Replacing residues in a minibinder against a transcriptional antiterminator

The target is a transcriptional antiterminator from Pseudoalteromonas phenolica.

Target sequence: MSKQLDCNVHDYFEIICIRKSWVTVTTKAGENFSGEAHDIALNSAKQELLMLKNTTAEIGILLTEVARLHAHDNAIAQHNFLINIT

Starting binder: SSELNYALGRLLLYVMRRMGALSKELEELARRLRQGRVEISEDNVRAFLSLFREARKIAPPEDYPFVRRVKRRFREEYSRYERLQ

The predicted pose of the binder on its target:
């Protein structure tokens, strides 16, 4: 796991939304979702969702379901990283 | 911007009132806000992340919209900063 920022796990979710980073999220179930991170939203049950958008859709992924967060192919090299959450 | 400084100041006050104290990082951010010396940069992003982290730890769900609105304002200003680089 790359440690390019001195942050806790939630900080990584915050920073990708600040930077609007391109990310691929792998869920605990093994599903992959890719897109530009742009928000941490709440569903009706007050659970936090990472909001990704790409050319075809906007999707929300529960933060608690994320096993791996991979920021990649972003123009600024320091914005790219890989962390395993579980 | 003065609007972001106001929003950050309100969030800092919120955190201080609920915890009774601020960490060293947040005390420095508060000092810079009072002096009007808050600027957005990669060097400063850690202090803002610390504020958001502390607010998240203490805020009950009913306060999440307030915290989220401050975070959205910050993201808007950060995007403007990045475009100027």
């Amino acid at each position: 796991m790359s440690k390019q920022l001195d942050c806790n796990v939630h900080d990584y979710f915050e920073i990708i939304c600040i930077r609007k980073s391109w990310v691929t999220v792998t869920t605990k179930a093994g599903e992959n979702f890719s897109g530009e991170a742009h928000d941490i939203a709440l569903n009706s049950a007050k659970q936090e969702l990472l909001m990704l958008k790409n050319t075809t859709a906007e999707i929300g992924i529960l933060l608690t379901e994320v096993a791996r967060l991979h920021a990649h192919d972003n123009a600024i090299a320091q914005h790219n990283f890989l962390i395993n959450i579980t | 911007s003065s609007e972001l400084n106001y929003a950050l100041g309100r969030l800092l006050l919120y955190v201080m009132r609920r915890m009774g104290a601020l960490s060293k990082e947040l005390e420095e951010l508060a000092r810079r806000l009072r002096q009007g010396r808050v600027e957005i940069s990669e060097d400063n992003v850690r202090a803002f992340l610390s504020l958001f982290r502390e607010a998240r730890k203490i805020a009950p769900p009913e306060d999440y919209p307030f915290v989220r609105r401050v975070k959205r304002r910050f993201r808007e200003e950060y995007s403007r900063y990045e475009r100027l680089q």

All structures and binding effects here are computed rather than measured, and the predictions may be mistaken.

What happens with R53L, in the binder's third helix? The mutant is far less likely to bind, by the model. The arginine lies against the target's N8 and forms a salt bridge with its D11, while with leucine the binder finds no reliable placement. Leucine is shorter and uncharged, so it probably cannot satisfy this polar patch. The starting design remains the incumbent, the best so far, on which each new mutant is built.

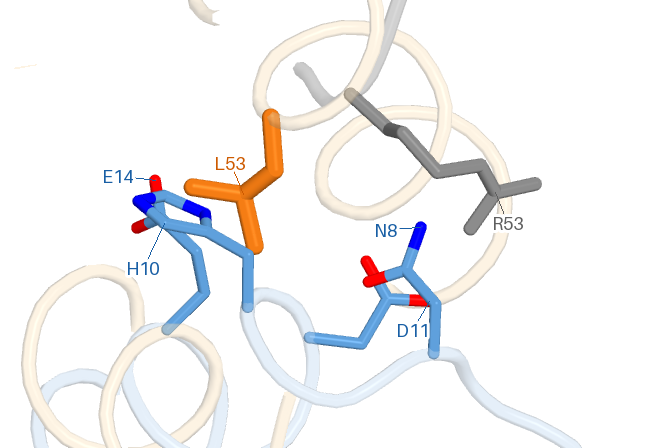
R53L near the target's N8, H10, D11 and E14, with the mutant laid onto the earlier pose, the old side chain gray, the new one orange and target residues blue. Each close-up shows one of several predicted models, with close polar atoms joined by dashes; the description keeps to bonds found in a majority of the models.

How does the binder fare with R46H and L49F in the third helix, together with K71R in the fourth? The combination is predicted to improve binding greatly. The binder's R46 has no consistent partner, but histidine there rests on the target's D11 and hydrogen bonds to it. Its L49 touches the target's E14 and I15, and the larger phenylalanine also reaches D11 and I18. At position 71, arginine keeps the lysine's salt bridge to the target's E14 and adds one to D39.

The pose shifts as well. The binder's R53 trades its salt bridge with the target's D11 for contacts with H10 and E48, its E42 lets go of the target's R19, and its V45 leaves the target's I15. Broader packing and added polar contacts plausibly explain the gain, though no single replacement can take the credit. All three are carried forward in the new incumbent.

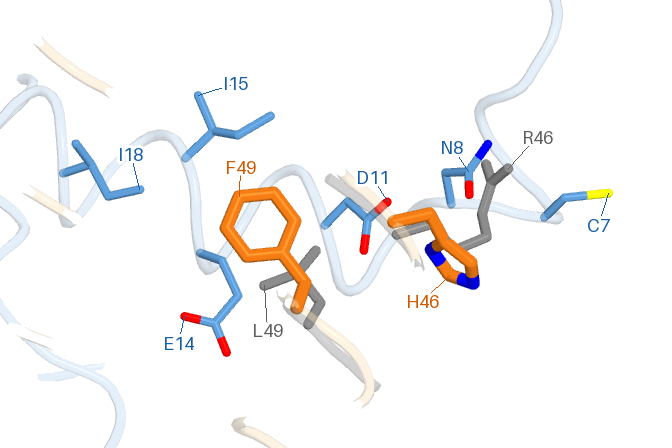
L49F and R46H near the target's C7, N8, D11, E14, I15 and I18, with the old binder laid onto the new pose.

What does F49T do at that same third-helix site? It is predicted to impair binding severely. The phenylalanine spans D11, E14, I15 and I18 on a target helix, and with threonine the model cannot settle on a complex. A small, polar side chain presumably leaves the isoleucines uncovered. The incumbent keeps F49.

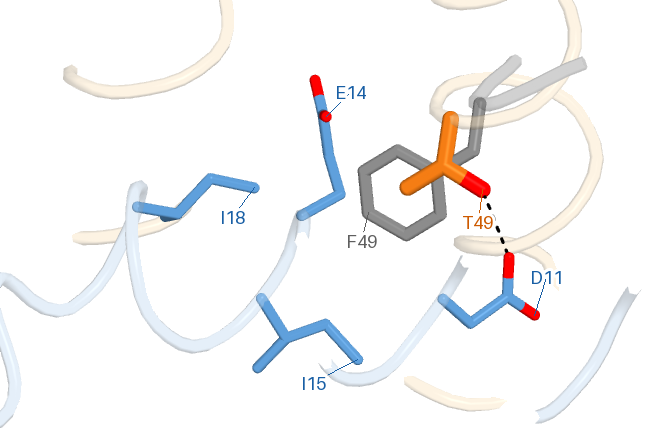
F49T beside the target's D11, E14, I15 and I18.

Now what about E82K, near the end of the binder's fourth helix? By the model, this mutant is much less likely to bind. The incumbent's glutamate forms a salt bridge with the target's R19, and the mutant has no dependable pose. Lysine would put a positive charge beside another, a likely source of repulsion. E82 stays.

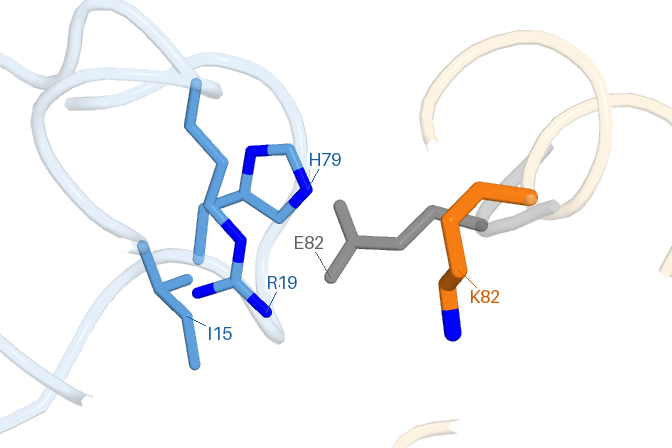
E82K near the target's I15, R19 and H79, with the mutant laid onto the earlier pose.

What follows from R56F in the third helix, combined with R71H and E82D in the fourth? Binding is predicted to be badly impaired. In the incumbent, R56 pairs with the target's E14 and E48 and lies across I40 and L42. The binder's R71 pairs with the target's E14 and D39, and its E82 with the target's R19. The mutant yields no trustworthy arrangement. Phenylalanine and a mostly neutral histidine give up positive charge, and aspartate shortens the acid's reach, but the blame cannot be divided. None is kept.

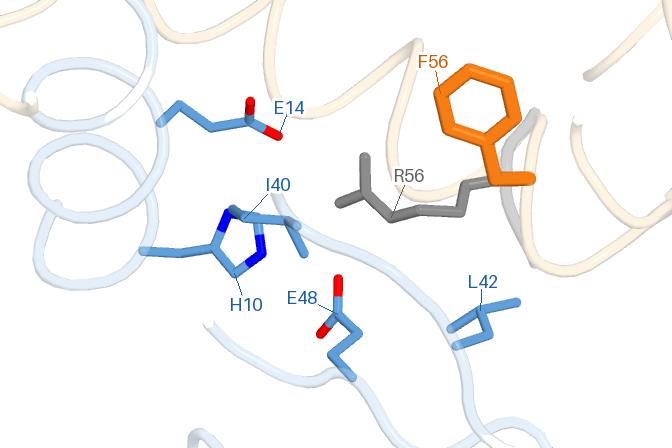
R56F near the target's H10, E14, I40, L42 and E48, with the mutant laid onto the earlier pose.

How does Y78M, in the fourth helix, turn out? The model makes it far less likely to bind. Tyrosine presses against the target's I18, whereas the methionine mutant cannot be placed with confidence. Both side chains can pack on an isoleucine, so the inference is that this spot needs something particular to tyrosine, perhaps its broad, rigid ring. Y78 is retained.

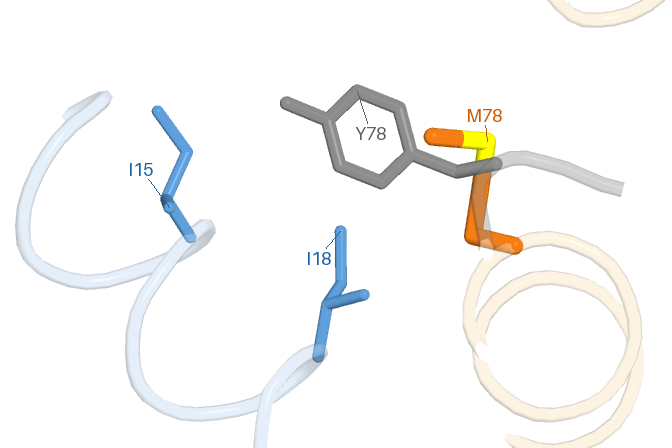
Y78M beside the target's I15 and I18.

What is the effect of Q35A, in the second helix? Predicted binding is essentially unchanged. Neither glutamine nor alanine makes lasting contact with the target, which fits a position outside the interface. The binder's R53 loses its hydrogen bond to the target's H10, at no evident cost. The incumbent stands.

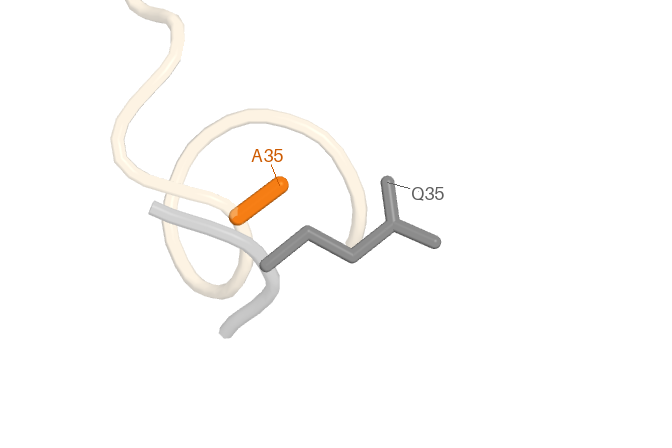
Q35A, with no target residue near enough to be drawn.

Where do N44T, in a loop, and R56Q, in the third helix, take the design? Together they are predicted to impair binding. The binder's position 44 has no regular partner with either residue. At position 56, glutamine still touches the target's L42 but gives up the arginine's salt bridges to E14 and E48 and its contact with I40. Meanwhile the binder's R75 exchanges hydrogen bonds to the target backbone at C17 and H38 for a salt bridge with D39. Glutamine may offer too little nonpolar surface to make up for what is lost, although N44T could also contribute. Both are dropped.

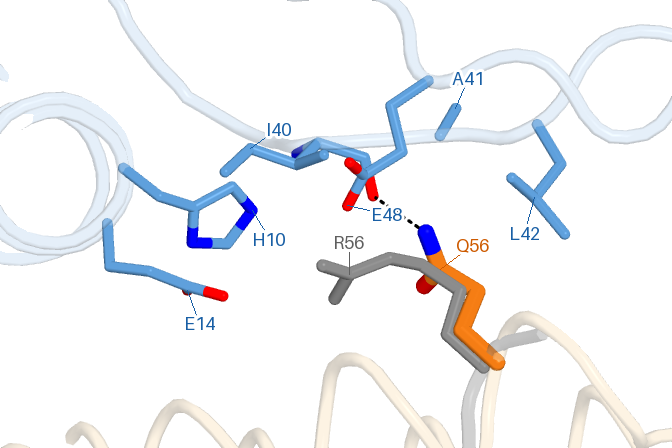
R56Q near the target's H10, E14, I40, A41, L42 and E48.

What comes of pairing A59K, in the loop after the third helix, with R71N in the fourth? The pair leaves the binder much less likely to bind, by the model. The backbone of the binder's A59 hydrogen bonds to the target's K46, and its R71 bridges the target's E14 and D39. No convincing complex emerges for the mutant. Asparagine cannot form those salt bridges, and a new lysine may repel the target's K46, so either replacement could be responsible. The incumbent is unchanged.

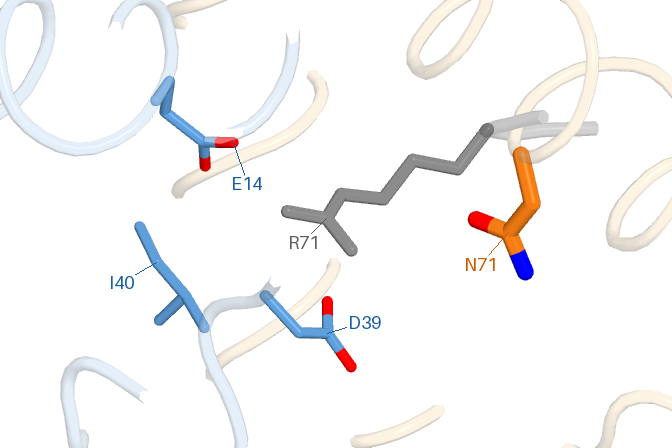
R71N near the target's E14, D39 and I40, with the mutant laid onto the earlier pose.

And A59E in that loop, along with Y64I and E82D in the fourth helix? A steep loss of binding is predicted. The incumbent's A59 meets the target's K46 through its backbone, its Y64 grazes the target's L42 and K46, and its E82 pairs with the target's R19. The mutant's position on the target is left uncertain. Aspartate may fall short of that arginine, but E82D again comes in company, so this remains a guess. All three are set aside.

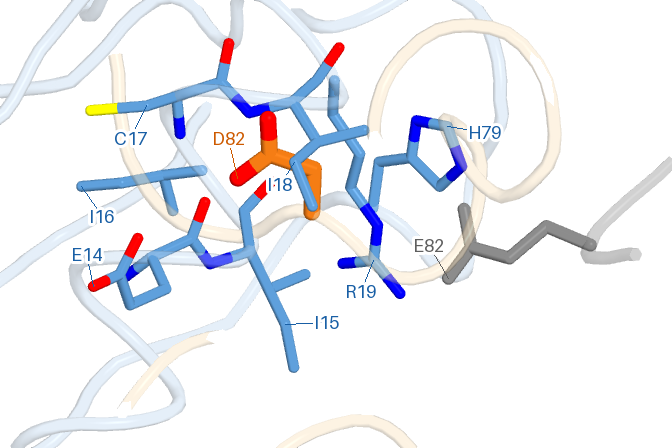
E82D near the target's I15, I18, R19 and H79, with the mutant laid onto the earlier pose.

What does R56L do by itself, in the third helix? This mutant is more likely to bind, by the model. Leucine forfeits the arginine's salt bridges with the target's E14 and E48 and its contact with I40, but it packs against L42, and its backbone hydrogen bonds to the target's K46. The binder's Y64 now settles on the target's L42 too. Its R53 stops packing against the target's E48, and its R75 leaves the target backbone at C17 and H38 to pair with E14 and D39.

Glutamine also gives up the salt bridges at this position, so shedding charge is probably not the explanation. A compact, nonpolar side chain seems to suit the target's L42, while other binder arginines serve the nearby acids. R56L joins the incumbent.

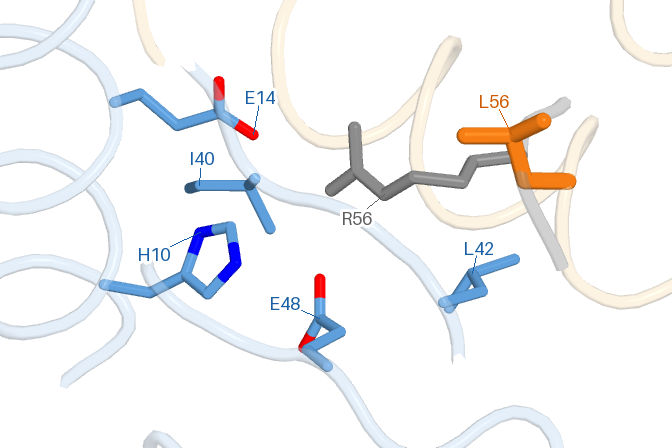
R56L near the target's H10, E14, I40, L42 and E48.

What might N5R do, in the binder's first helix? It is predicted to impair binding heavily. The asparagine has no persistent contact with the target, yet with arginine the model finds no clear way to dock the binder. The contacts do not explain this. N5 stays.

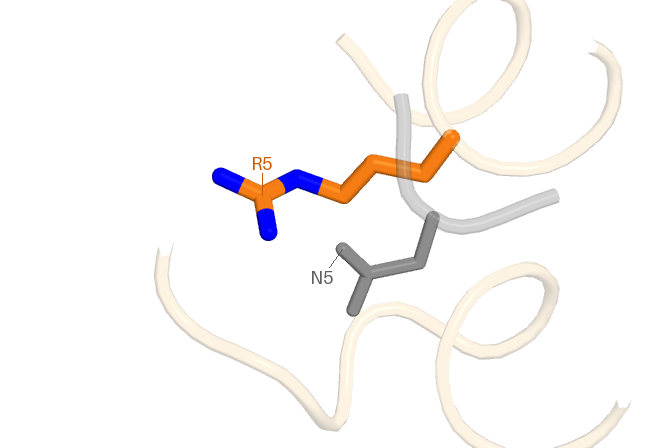
N5R, with no target residue within drawing range.

How does the design respond to F74L, in the fourth helix? It becomes far less likely to bind, by the model. Phenylalanine only brushes the target's I18, but the leucine mutant has no well-defined pose. So light a contact hardly accounts for the loss, and the ring may instead help to brace the binder's own helices. F74 is kept.

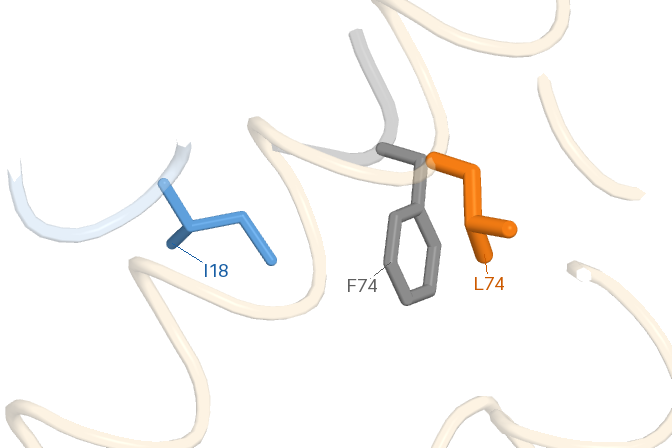
F74L beside the target's I18.

What about two alanines, V45A in the third helix and S79A in the fourth? They are predicted to improve binding. The binder's position 45 makes no steady contact before or after, and its position 79 just skims the target's I18 either way, so the contacts offer no explanation. Alanine favors a helix more than valine or serine does, which might steady the binder, but the two effects cannot be separated. Both pass into the incumbent.

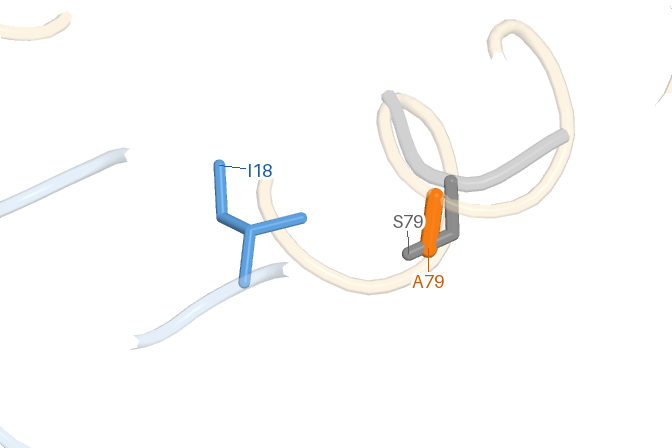
S79A beside the target's I18.

What is the result of K57Q, at the end of the third helix? By the model, binding becomes much less likely. The binder's K57 hydrogen bonds to the target's K46 through its backbone, and the mutant gives no credible pose. Glutamine has the same backbone, so that contact does not explain the result. The lysine's charge may matter near the target's E48, though no salt bridge is seen. K57 remains.

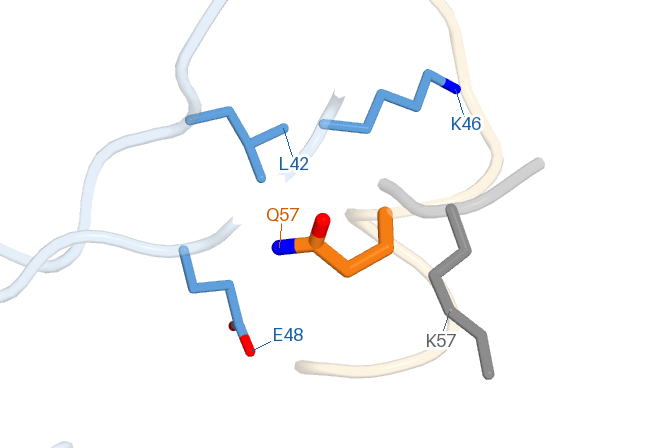
K57Q near the target's L42, K46 and E48, with the mutant laid onto the earlier pose.

What if L56R returns arginine to the third helix, now alongside the two alanines? The replacement is predicted to impair binding sharply. Arginine regains its salt bridges with the target's E14 and E48, and like leucine it touches L42 and makes the backbone hydrogen bond to the target's K46. Added contacts need not mean a better design: a long, charged side chain pays to shed water and hold still, and here that cost may exceed the return. L56 is retained.

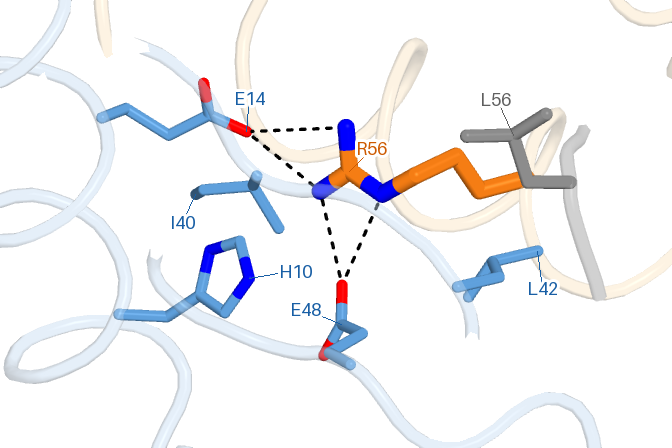
L56R near the target's H10, E14, I40, L42 and E48.

How does V38A, in the loop after the second helix, play out? The mutant is far less likely to bind, by the model. Neither residue holds a contact with the target. Elsewhere, the binder's R68 gains a salt bridge with the target's D39, and its R53 loses one with the target's E48. The valine may support the binder's fold and so position those side chains, but that is an inference. The incumbent keeps V38.

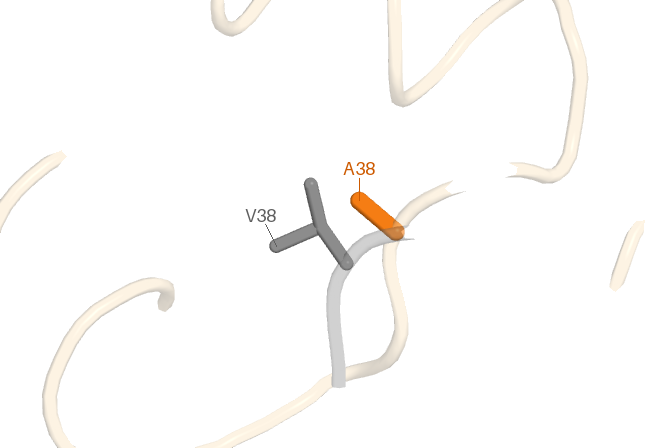
V38A, with no target residue close enough to appear.

Which design, then, is best overall? It is the one carrying V45A, R46H, L49F, R56L, K71R and S79A. By the model, it is far more likely to bind than the starting design, and its interface is predicted with confidence.

Final binder: SSELNYALGRLLLYVMRRMGALSKELEELARRLRQGRVEISEDNAHAFFSLFREALKIAPPEDYPFVRRVRRRFREEYARYERLQ

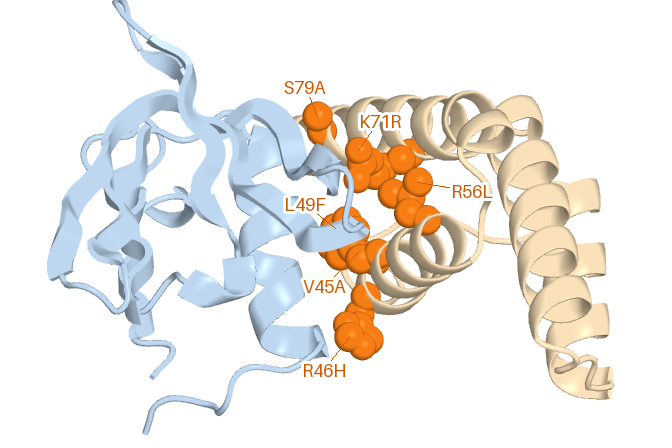
The whole final complex, with the target pale blue, the binder pale orange and the side chains that differ from the start as orange spheres.

So what does this target want from a binder? The predictions favor aromatic rings over its I15 and I18, supplied by the binder's F49 and Y78, with F74 kept nearby. Against the target's L42 they favor leucine at binder position 56, with Y64 alongside, while the backbone at binder positions 56, 57 and 59 hydrogen bonds to the target's K46.

Around these patches the predictions favor matched polar partners. The binder's R53 meets the target's H10 and E48, its R71 meets D39 and the backbone of I40, and its R75 meets E14 and D39. Its H46 sits on the target's C7 and D11, and its E82 answers the target's R19. Alanines at binder positions 45 and 79 are favored as a pair.

The predictions argue against replacing the binder's rings at 49, 74 and 78 with the nonaromatic side chains tried, removing the charge at 53 or 57, reversing it at 82, or restoring arginine at 56 for the sake of its salt bridges. They also favor leaving the binder's N5 and V38 alone, even though neither holds a contact with the target.